# Mutating a nanobody against a Polarella glacialis galectin

A threonine in a target loop sits at the centre of this site, held by hydrogen bonds from the starting nanobody. The target is a galectin from Polarella glacialis, possibly a single domain of it. All structures and binding outcomes here are computed, and none has been checked by experiment.

Target: MKSGRVYRWALVIEQVNRERPEIQFGIQGTNFEHPWRLVTTTRCSRSRDADERWTRRPGGDRQIQEHDVVHLELDFRESQGELRMAINTEPFEIVFREIPTARPVMPTVMLGGHGSRVRVQATSRFSNDP

Starting nanobody: QVQLVESGGALVQPGGSLRLSCAASGFTSTDLLFRWYRQAPGKEREWVAGMDIEFNLTSYEDSVKGRFTISRDDARNTVYLQMNSLKPEDTAVYYCNVTQEEEYWGQGTQVTVSS

This is the structural model for those sequences.
Amino acid sequence: MKSGRVYRWALVIEQVNRERPEIQFGIQGTNFEHPWRLVTTTRCSRSRDADERWTRRPGGDRQIQEHDVVHLELDFRESQGELRMAINTEPFEIVFREIPTARPVMPTVMLGGHGSRVRVQATSRFSNDP
Amino acid sequence: QVQLVESGGALVQPGGSLRLSCAASGFTSTDLLFRWYRQAPGKEREWVAGMDIEFNLTSYEDSVKGRFTISRDDARNTVYLQMNSLKPEDTAVYYCNVTQEEEYWGQGTQVTVSS
């Protein structure tokens, strides 16, 4: 993903493994060492420049569940990037701020087990790449 | 061209019911996301309920769950918000929002819950 653009995608949570229900998603750097990730079971991870601690997901205590649609929006139009999330029909909330725009990042999804299934879907055109 | 027409706002007593309507026209896609928002005086606009046609989903803000129901008629061009067990805290201007690639807003309809 390049600076100066807005990127949008959706995760359709089709199935959640009961034994390993955690699904991690977000973006990561090209070196794979510094992820900006959320966990469906109410935790989030931060970049390496902060202590790696799980914190509550923005938007309260609601877990992301089977059949939910998670919308993601990465906004690189300003000097620092923002990752925003919306569950189902809720409005977007900022989930990560101050994402460096100088390095490329990529979408990521990590499943806890074989029984989980997530479909990744583009939801709109990128605003700065017609 | 895109048009949103809201109606149904009124003055009601606490415990009463209202049904708001949002007629949408001029859209070229079937992947529409309908939302209701409300704004009380001196407060920020807040999301209330939504219906995503593409994903066949409805969802509600916690304070209205069980009291408000979003629905669509068979023509798929009109979305309703049925509001039951109304409280003074529900007093606000209610806005219809439709999202496709861009957001479109109606002008709002006033709901007042007062004895």

Numbering runs sequentially along each chain, without an antibody scheme. The threonine is target Thr89, whose backbone accepts hydrogen bonds from binder Arg35, Trp47 and Ser59. Nearby, binder Phe55 lies across the target's strands. Each mutant is made from the parent, the best design so far.

## 1. p.Leu33Ile and p.Leu57Thr

Are these mutations predicted to strengthen, weaken or preserve binding?

Result: Weaken it. In CDR1, Ile33 keeps leucine's contact with target Thr89 and adds His71. In CDR2, Leu57 rests against target Val69 and Asn88, which the smaller, polar threonine only grazes. The pose shifts, and new hydrogen bonds, including binder Asp52 to target His71 and the binder's Gln100 backbone to target Arg8, apparently fail to compensate. The parent stays.

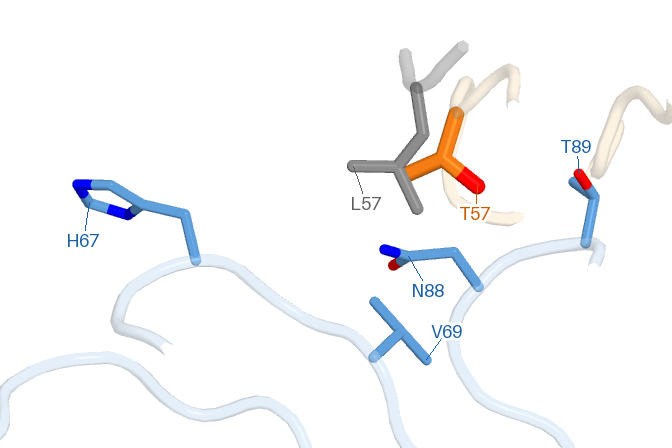
p.Leu57Thr near target Val69, Asn88 and Thr89, with the old side chain gray, the new one orange and target residues blue. Only one of the repeated predictions is pictured each time, with dashes for its possible hydrogen bonds; only those that persist from model to model count as bonds in the text.

## 2. p.Arg35Ala and p.Phe55Thr

Is this mutant expected to bind worse than the parent?

Result: Yes, far worse, with no reliable placement on the target. In CDR1, alanine cannot supply Arg35's hydrogen bond to target Thr89. In CDR2, threonine is too small to replace Phe55's ring over target Val12, Val69, His71 and Gln121. Either loss could be responsible.

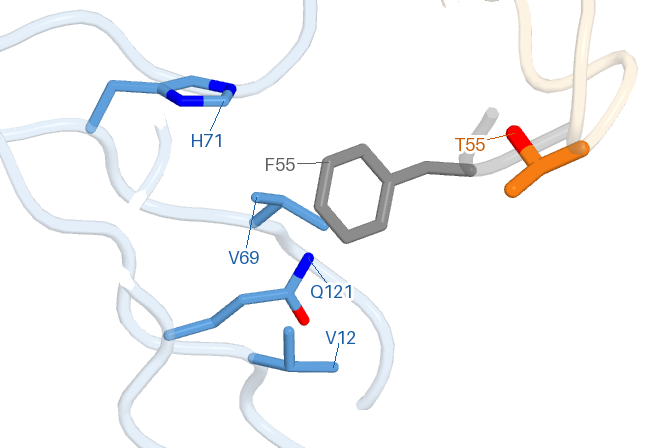
p.Phe55Thr laid onto the parent's pose, beside target Val12, Val69, His71 and Gln121.

## 3. p.Arg35Pro and p.Ser59Gln

Would these mutations be a predicted step backward?

Result: Yes, a long one, leaving the binding position uncertain. Proline removes Arg35's donor group and may distort the binder's backbone. Ser59, in CDR2, bonds to both backbone and side chain of target Thr89, a close arrangement that glutamine may be too long to reproduce.

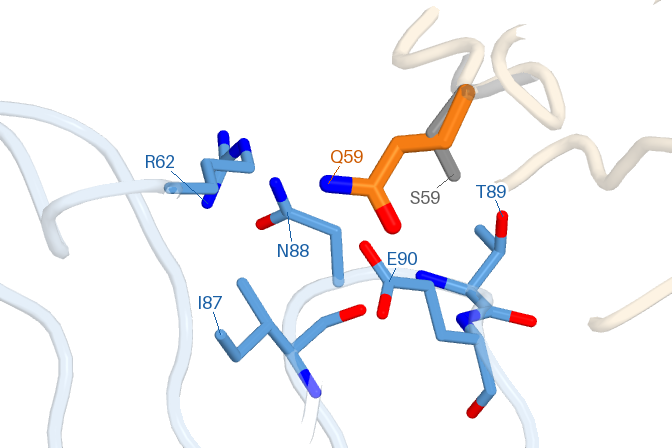
p.Ser59Gln overlaid on the parent's pose, near target Asn88, Thr89 and Glu90.

## 4. p.Leu33Tyr and p.Gly50Ile

What is this pair estimated to do to binding?

Result: Weaken it greatly, and no convincing complex emerges. Leu33 contacts target Thr89, while Gly50 in CDR2 just brushes it. Both replacements add bulk, which may crowd out the target loop.

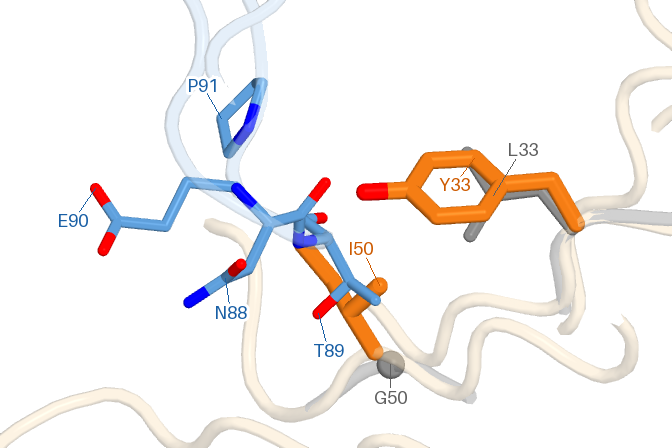
p.Leu33Tyr and p.Gly50Ile on the parent's pose, with target Asn88, Thr89, Glu90 and Pro91.

## 5. p.Leu33Ala and p.Ser59Tyr

Does this mutant fall behind the parent in modelled binding?

Result: Yes, far behind, without a dependable pose. Alanine trims the hydrophobic surface that Leu33 offers target Thr89, and tyrosine puts a large ring where serine's hydroxyl bonds to it. Lost contact, crowding or both could explain this.

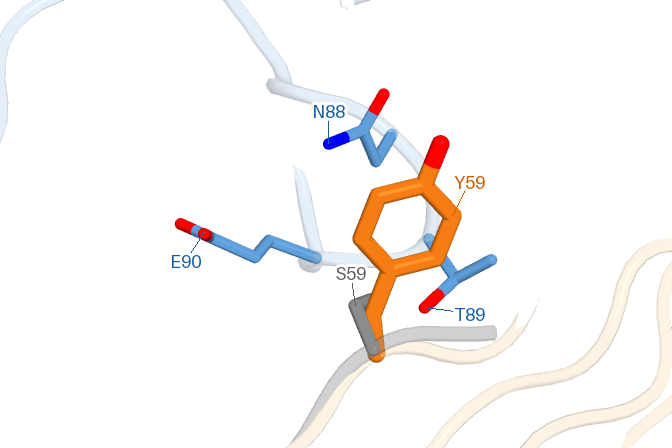
p.Ser59Tyr superimposed on the parent's pose, beside target Asn88, Thr89 and Glu90.

## 6. p.Arg35His and p.Leu57Ser

Would these changes set predicted binding back?

Result: Yes, severely, and the docking becomes uncertain. Histidine can donate a hydrogen bond but probably lacks arginine's reach to target Thr89. Serine also gives up the nonpolar bulk that Leu57 sets against target Val69 and Asn88.

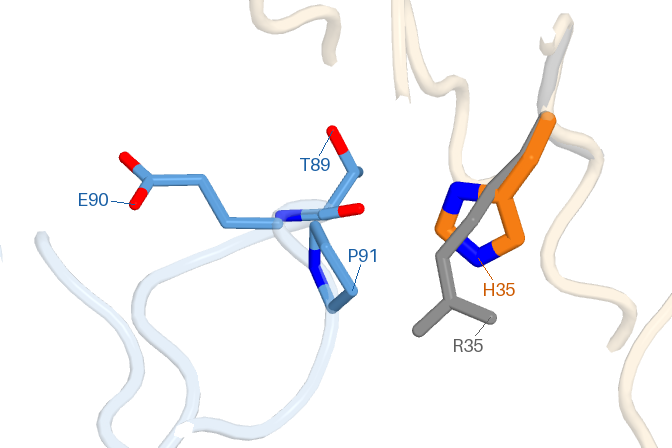
p.Arg35His placed on the parent's pose, near target Thr89, Glu90 and Pro91.

## 7. p.Phe55Leu and p.Ser59Arg

Is binding computed to strengthen, weaken or hold?

Result: It weakens sharply, with no trustworthy pose. Leucine stays hydrophobic but lacks Phe55's broad, flat face for the target's strands. Arginine brings length and charge to the spot where little Ser59 meets target Thr89. Their effects cannot be separated.

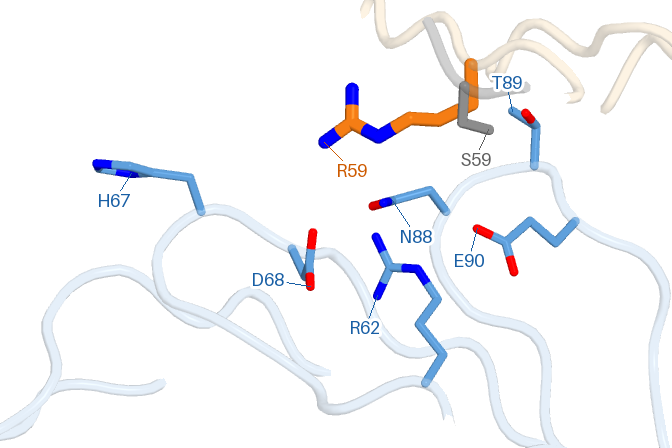
p.Ser59Arg among target Arg62, Asp68, Asn88, Thr89 and Glu90.

## 8. p.Leu57Gly and p.Ser59Thr

Is this a worse predicted binder than the parent?

Result: Yes, much worse, and its placement is unresolved. Glycine removes the side chain lying against target Val69 and Asn88. Threonine keeps Ser59's hydroxyl, though its extra methyl may fit poorly beside target Thr89. The glycine alone could also account for the drop.

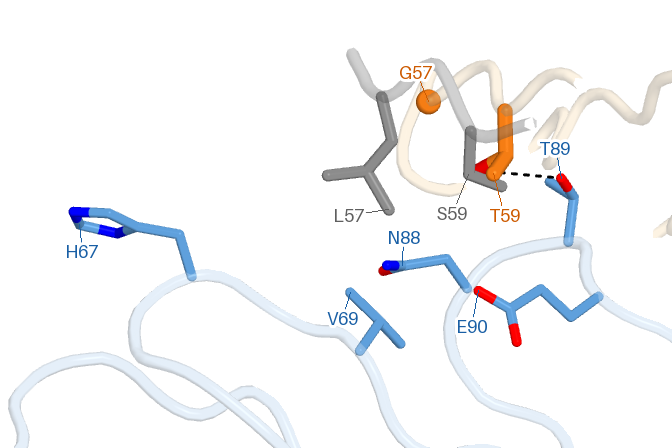
p.Ser59Thr and p.Leu57Gly near target Val69, Asn88, Thr89 and Glu90.

## 9. p.Thr30Asn and p.Glu54Leu

Would these mutations be a step backward in the prediction?

Result: No, a step forward, and this mutant becomes the parent. Position 30 in CDR1 makes no lasting target contact before or after. In CDR2, Leu54 trades glutamate's hydrogen bond to target Gln121 for light contact with Gln121 and Thr123, and binder Phe55 now also reaches Thr123. Removing a charge beside the ring may help it settle, though neither mutation is tested alone.

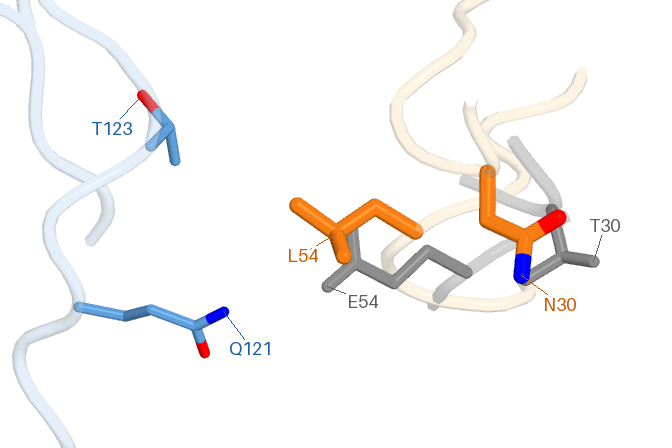
p.Glu54Leu and p.Thr30Asn, shown with target Gln121 and Thr123.

## 10. p.Asp52Gln and p.Ser59His

Should this pair strengthen, weaken or preserve modelled binding?

Result: Weaken it heavily, leaving no credible pose. Asp52 in CDR2 skims target His71 and Thr89, and glutamine is longer and uncharged. Histidine is another larger substitute for Ser59, again suggesting limited room beside target Thr89.

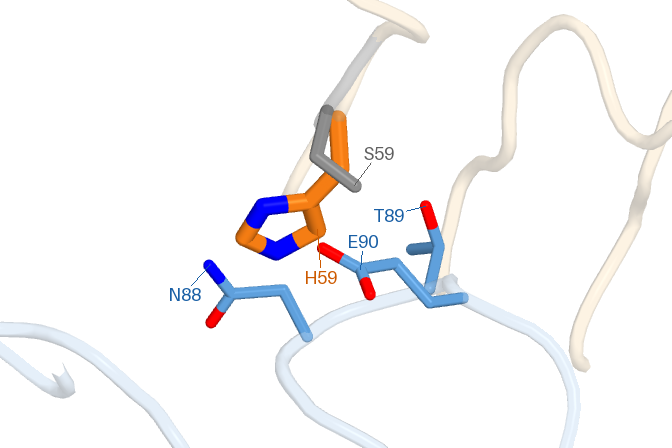
p.Ser59His laid over the parent's pose, near target Asn88, Thr89 and Glu90.

## 11. p.Asp52Asn and p.Phe55Asn

Is predicted binding poorer than the parent's?

Result: Yes, far poorer, with the complex left in doubt. Asn52 keeps aspartate's shape but loses its charge near target His71. Asn55 puts a small amide where the ring covers target Ala10, Val12 and Val69, a nonpolar patch it probably suits badly.

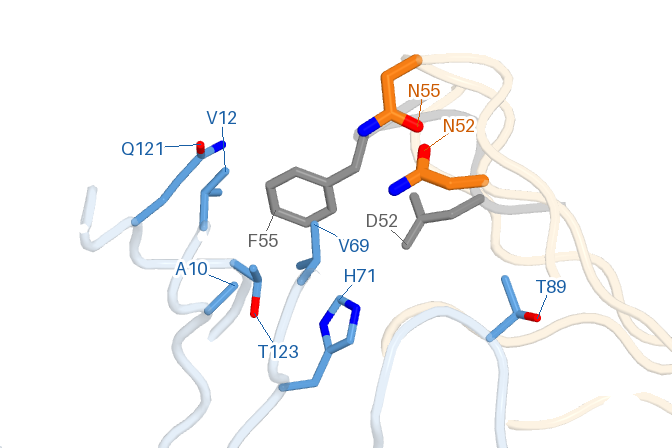
p.Phe55Asn and p.Asp52Asn on the parent's pose, with target Ala10, Val12, Val69, His71 and Thr89.

## 12. p.Leu33Ile and p.Thr99Gln

Would this pair move computed binding backward?

Result: No, forward, and both mutations are kept. Ile33 again adds target His71 to its Thr89 contact. In CDR3, Gln99 reaches target Phe92, where the shorter threonine has no steady partner, and binder Glu101 meets target Phe126. The bonds from binder Asp52 and Gln100 to target His71 and Arg8 reappear, so they plausibly follow from Ile33. This also points to Thr57 as the first mutant's likelier liability.

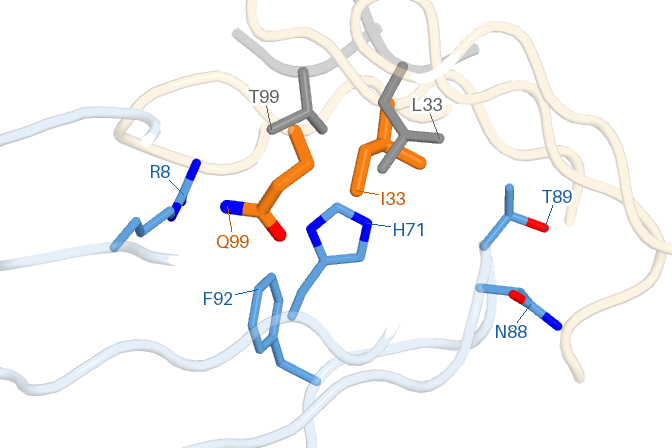
p.Leu33Ile and p.Thr99Gln near target Arg8, His71, Thr89 and Phe92.

## 13. p.Gly50Thr and p.Glu101Asp

How is binding estimated to respond to these mutations?

Result: It weakens greatly, and no pose is well supported. Threonine adds a branched side chain at Gly50, close to target Thr89. Glu101 in CDR3 bonds to target Arg8 through its backbone and leans on Phe126, which the shorter aspartate may miss.

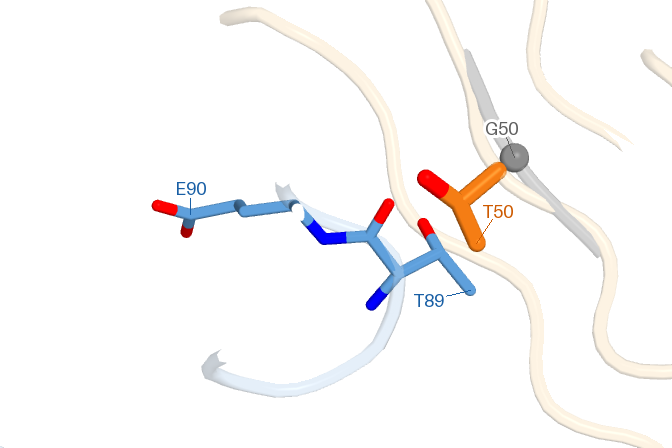
p.Gly50Thr overlaid on the parent's pose, beside target Thr89 and Glu90.

## 14. p.Ile33His and p.Gln99Glu

Is this mutant predicted to be worse than the parent?

Result: Yes, far worse. His33 keeps target His71 but swaps Thr89 for Phe92. Glu99 still touches Phe92 and forms a salt bridge with target Arg8, yet sits near the like charge of target Glu73. Binder Asp31 gains contacts with target Arg8, Thr123 and Ser124. However, binder Trp47 loses its hold on target Thr89, and Ser59 loses its bond to that residue's backbone. New salt bridges seemingly cannot make up for a loosened loop.

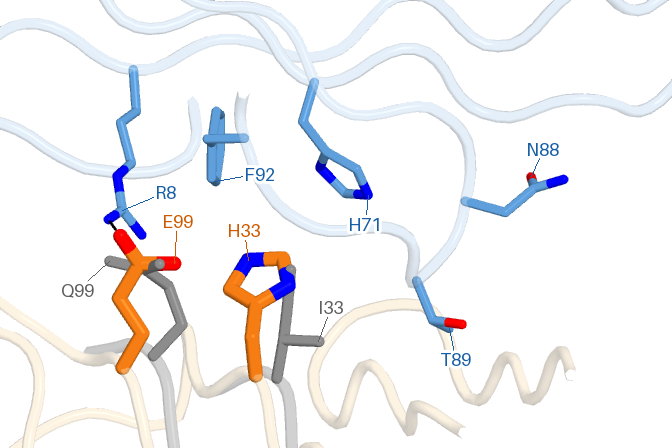
p.Ile33His and p.Gln99Glu near target Arg8, His71, Thr89 and Phe92.

## 15. p.Asp31Asn and p.Leu57Val

Would these changes be a predicted setback?

Result: No, an advance, giving a new parent. In CDR1, Asp31 only grazes target Thr123 and Ser124, whereas asparagine, whose amide can donate, hydrogen-bonds to the Thr123 backbone. Val57 loses target Val69 but keeps Asn88, and stays hydrophobic, unlike the earlier substitutes. The new bond may drive the gain, with valine simply tolerated.

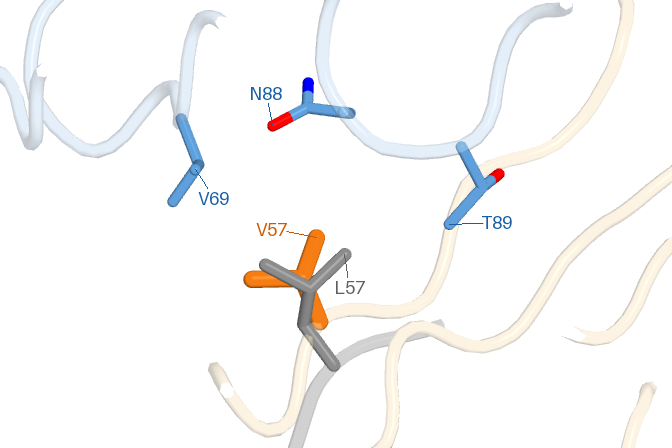
p.Leu57Val beside target Val69, Asn88 and Thr89.

## 16. p.Leu54Pro and p.Gln100Asp

Are these mutations expected to strengthen, weaken or preserve binding?

Result: Weaken it, so the parent stays. Proline loses Leu54's light contact with target Gln121 and Thr123 and may constrain CDR2. In CDR3, Asp100 retains the backbone bond to target Arg8 but gains no salt bridge, while binder Glu101 loses its own bond to Arg8.

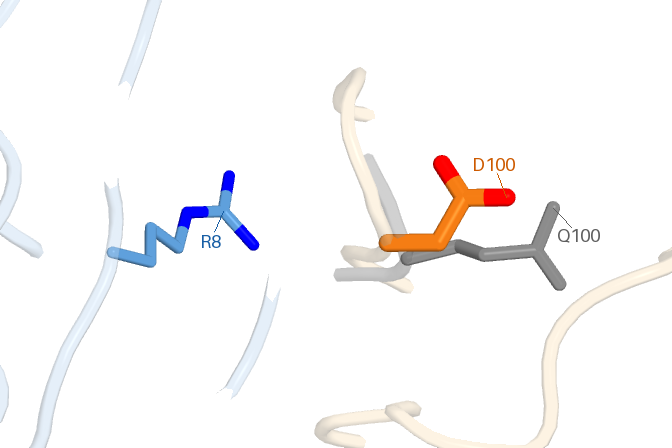
p.Gln100Asp beside target Arg8.

## The best design

Mutant 15 is best overall, with a confidently modelled interface and far better predicted binding than the start. It carries p.Thr30Asn, p.Asp31Asn, p.Leu33Ile, p.Glu54Leu, p.Leu57Val and p.Thr99Gln.

Final sequence: QVQLVESGGALVQPGGSLRLSCAASGFTSNNLIFRWYRQAPGKEREWVAGMDILFNVTSYEDSVKGRFTISRDDARNTVYLQMNSLKPEDTAVYYCNVQQEEEYWGQGTQVTVSS

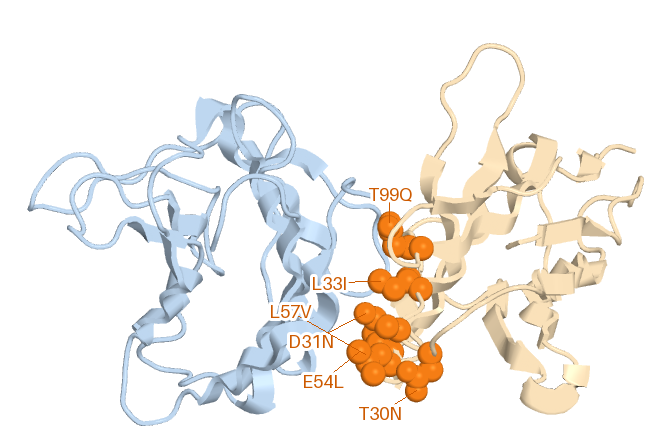
The whole final complex, target pale blue and binder pale orange, with side chains that differ from the start as orange spheres.

## What does this target want from a binder?

The predictions favor a close grip on the target's Thr89 loop: a long donor at binder Arg35, an aromatic framework residue at Trp47, a small hydroxyl at Ser59 and no side chain at Gly50. They also favor Phe55's ring over the target's strands, medium aliphatic residues at binder positions 33 and 57, and Asp52 facing target His71.

At the edges, the favored design sets neutral amides, Asn31 and Gln99, against target Thr123 and Phe92, has leucine at binder position 54, and bonds to target Arg8 through the CDR3 backbone.

The predictions argue against added bulk at binder positions 50 and 59, shorter residues at 35 and 55, polar residues or glycine at 57, and trading the Thr89 grip for salt bridges. Because every mutant changes two residues, each preference remains an inference.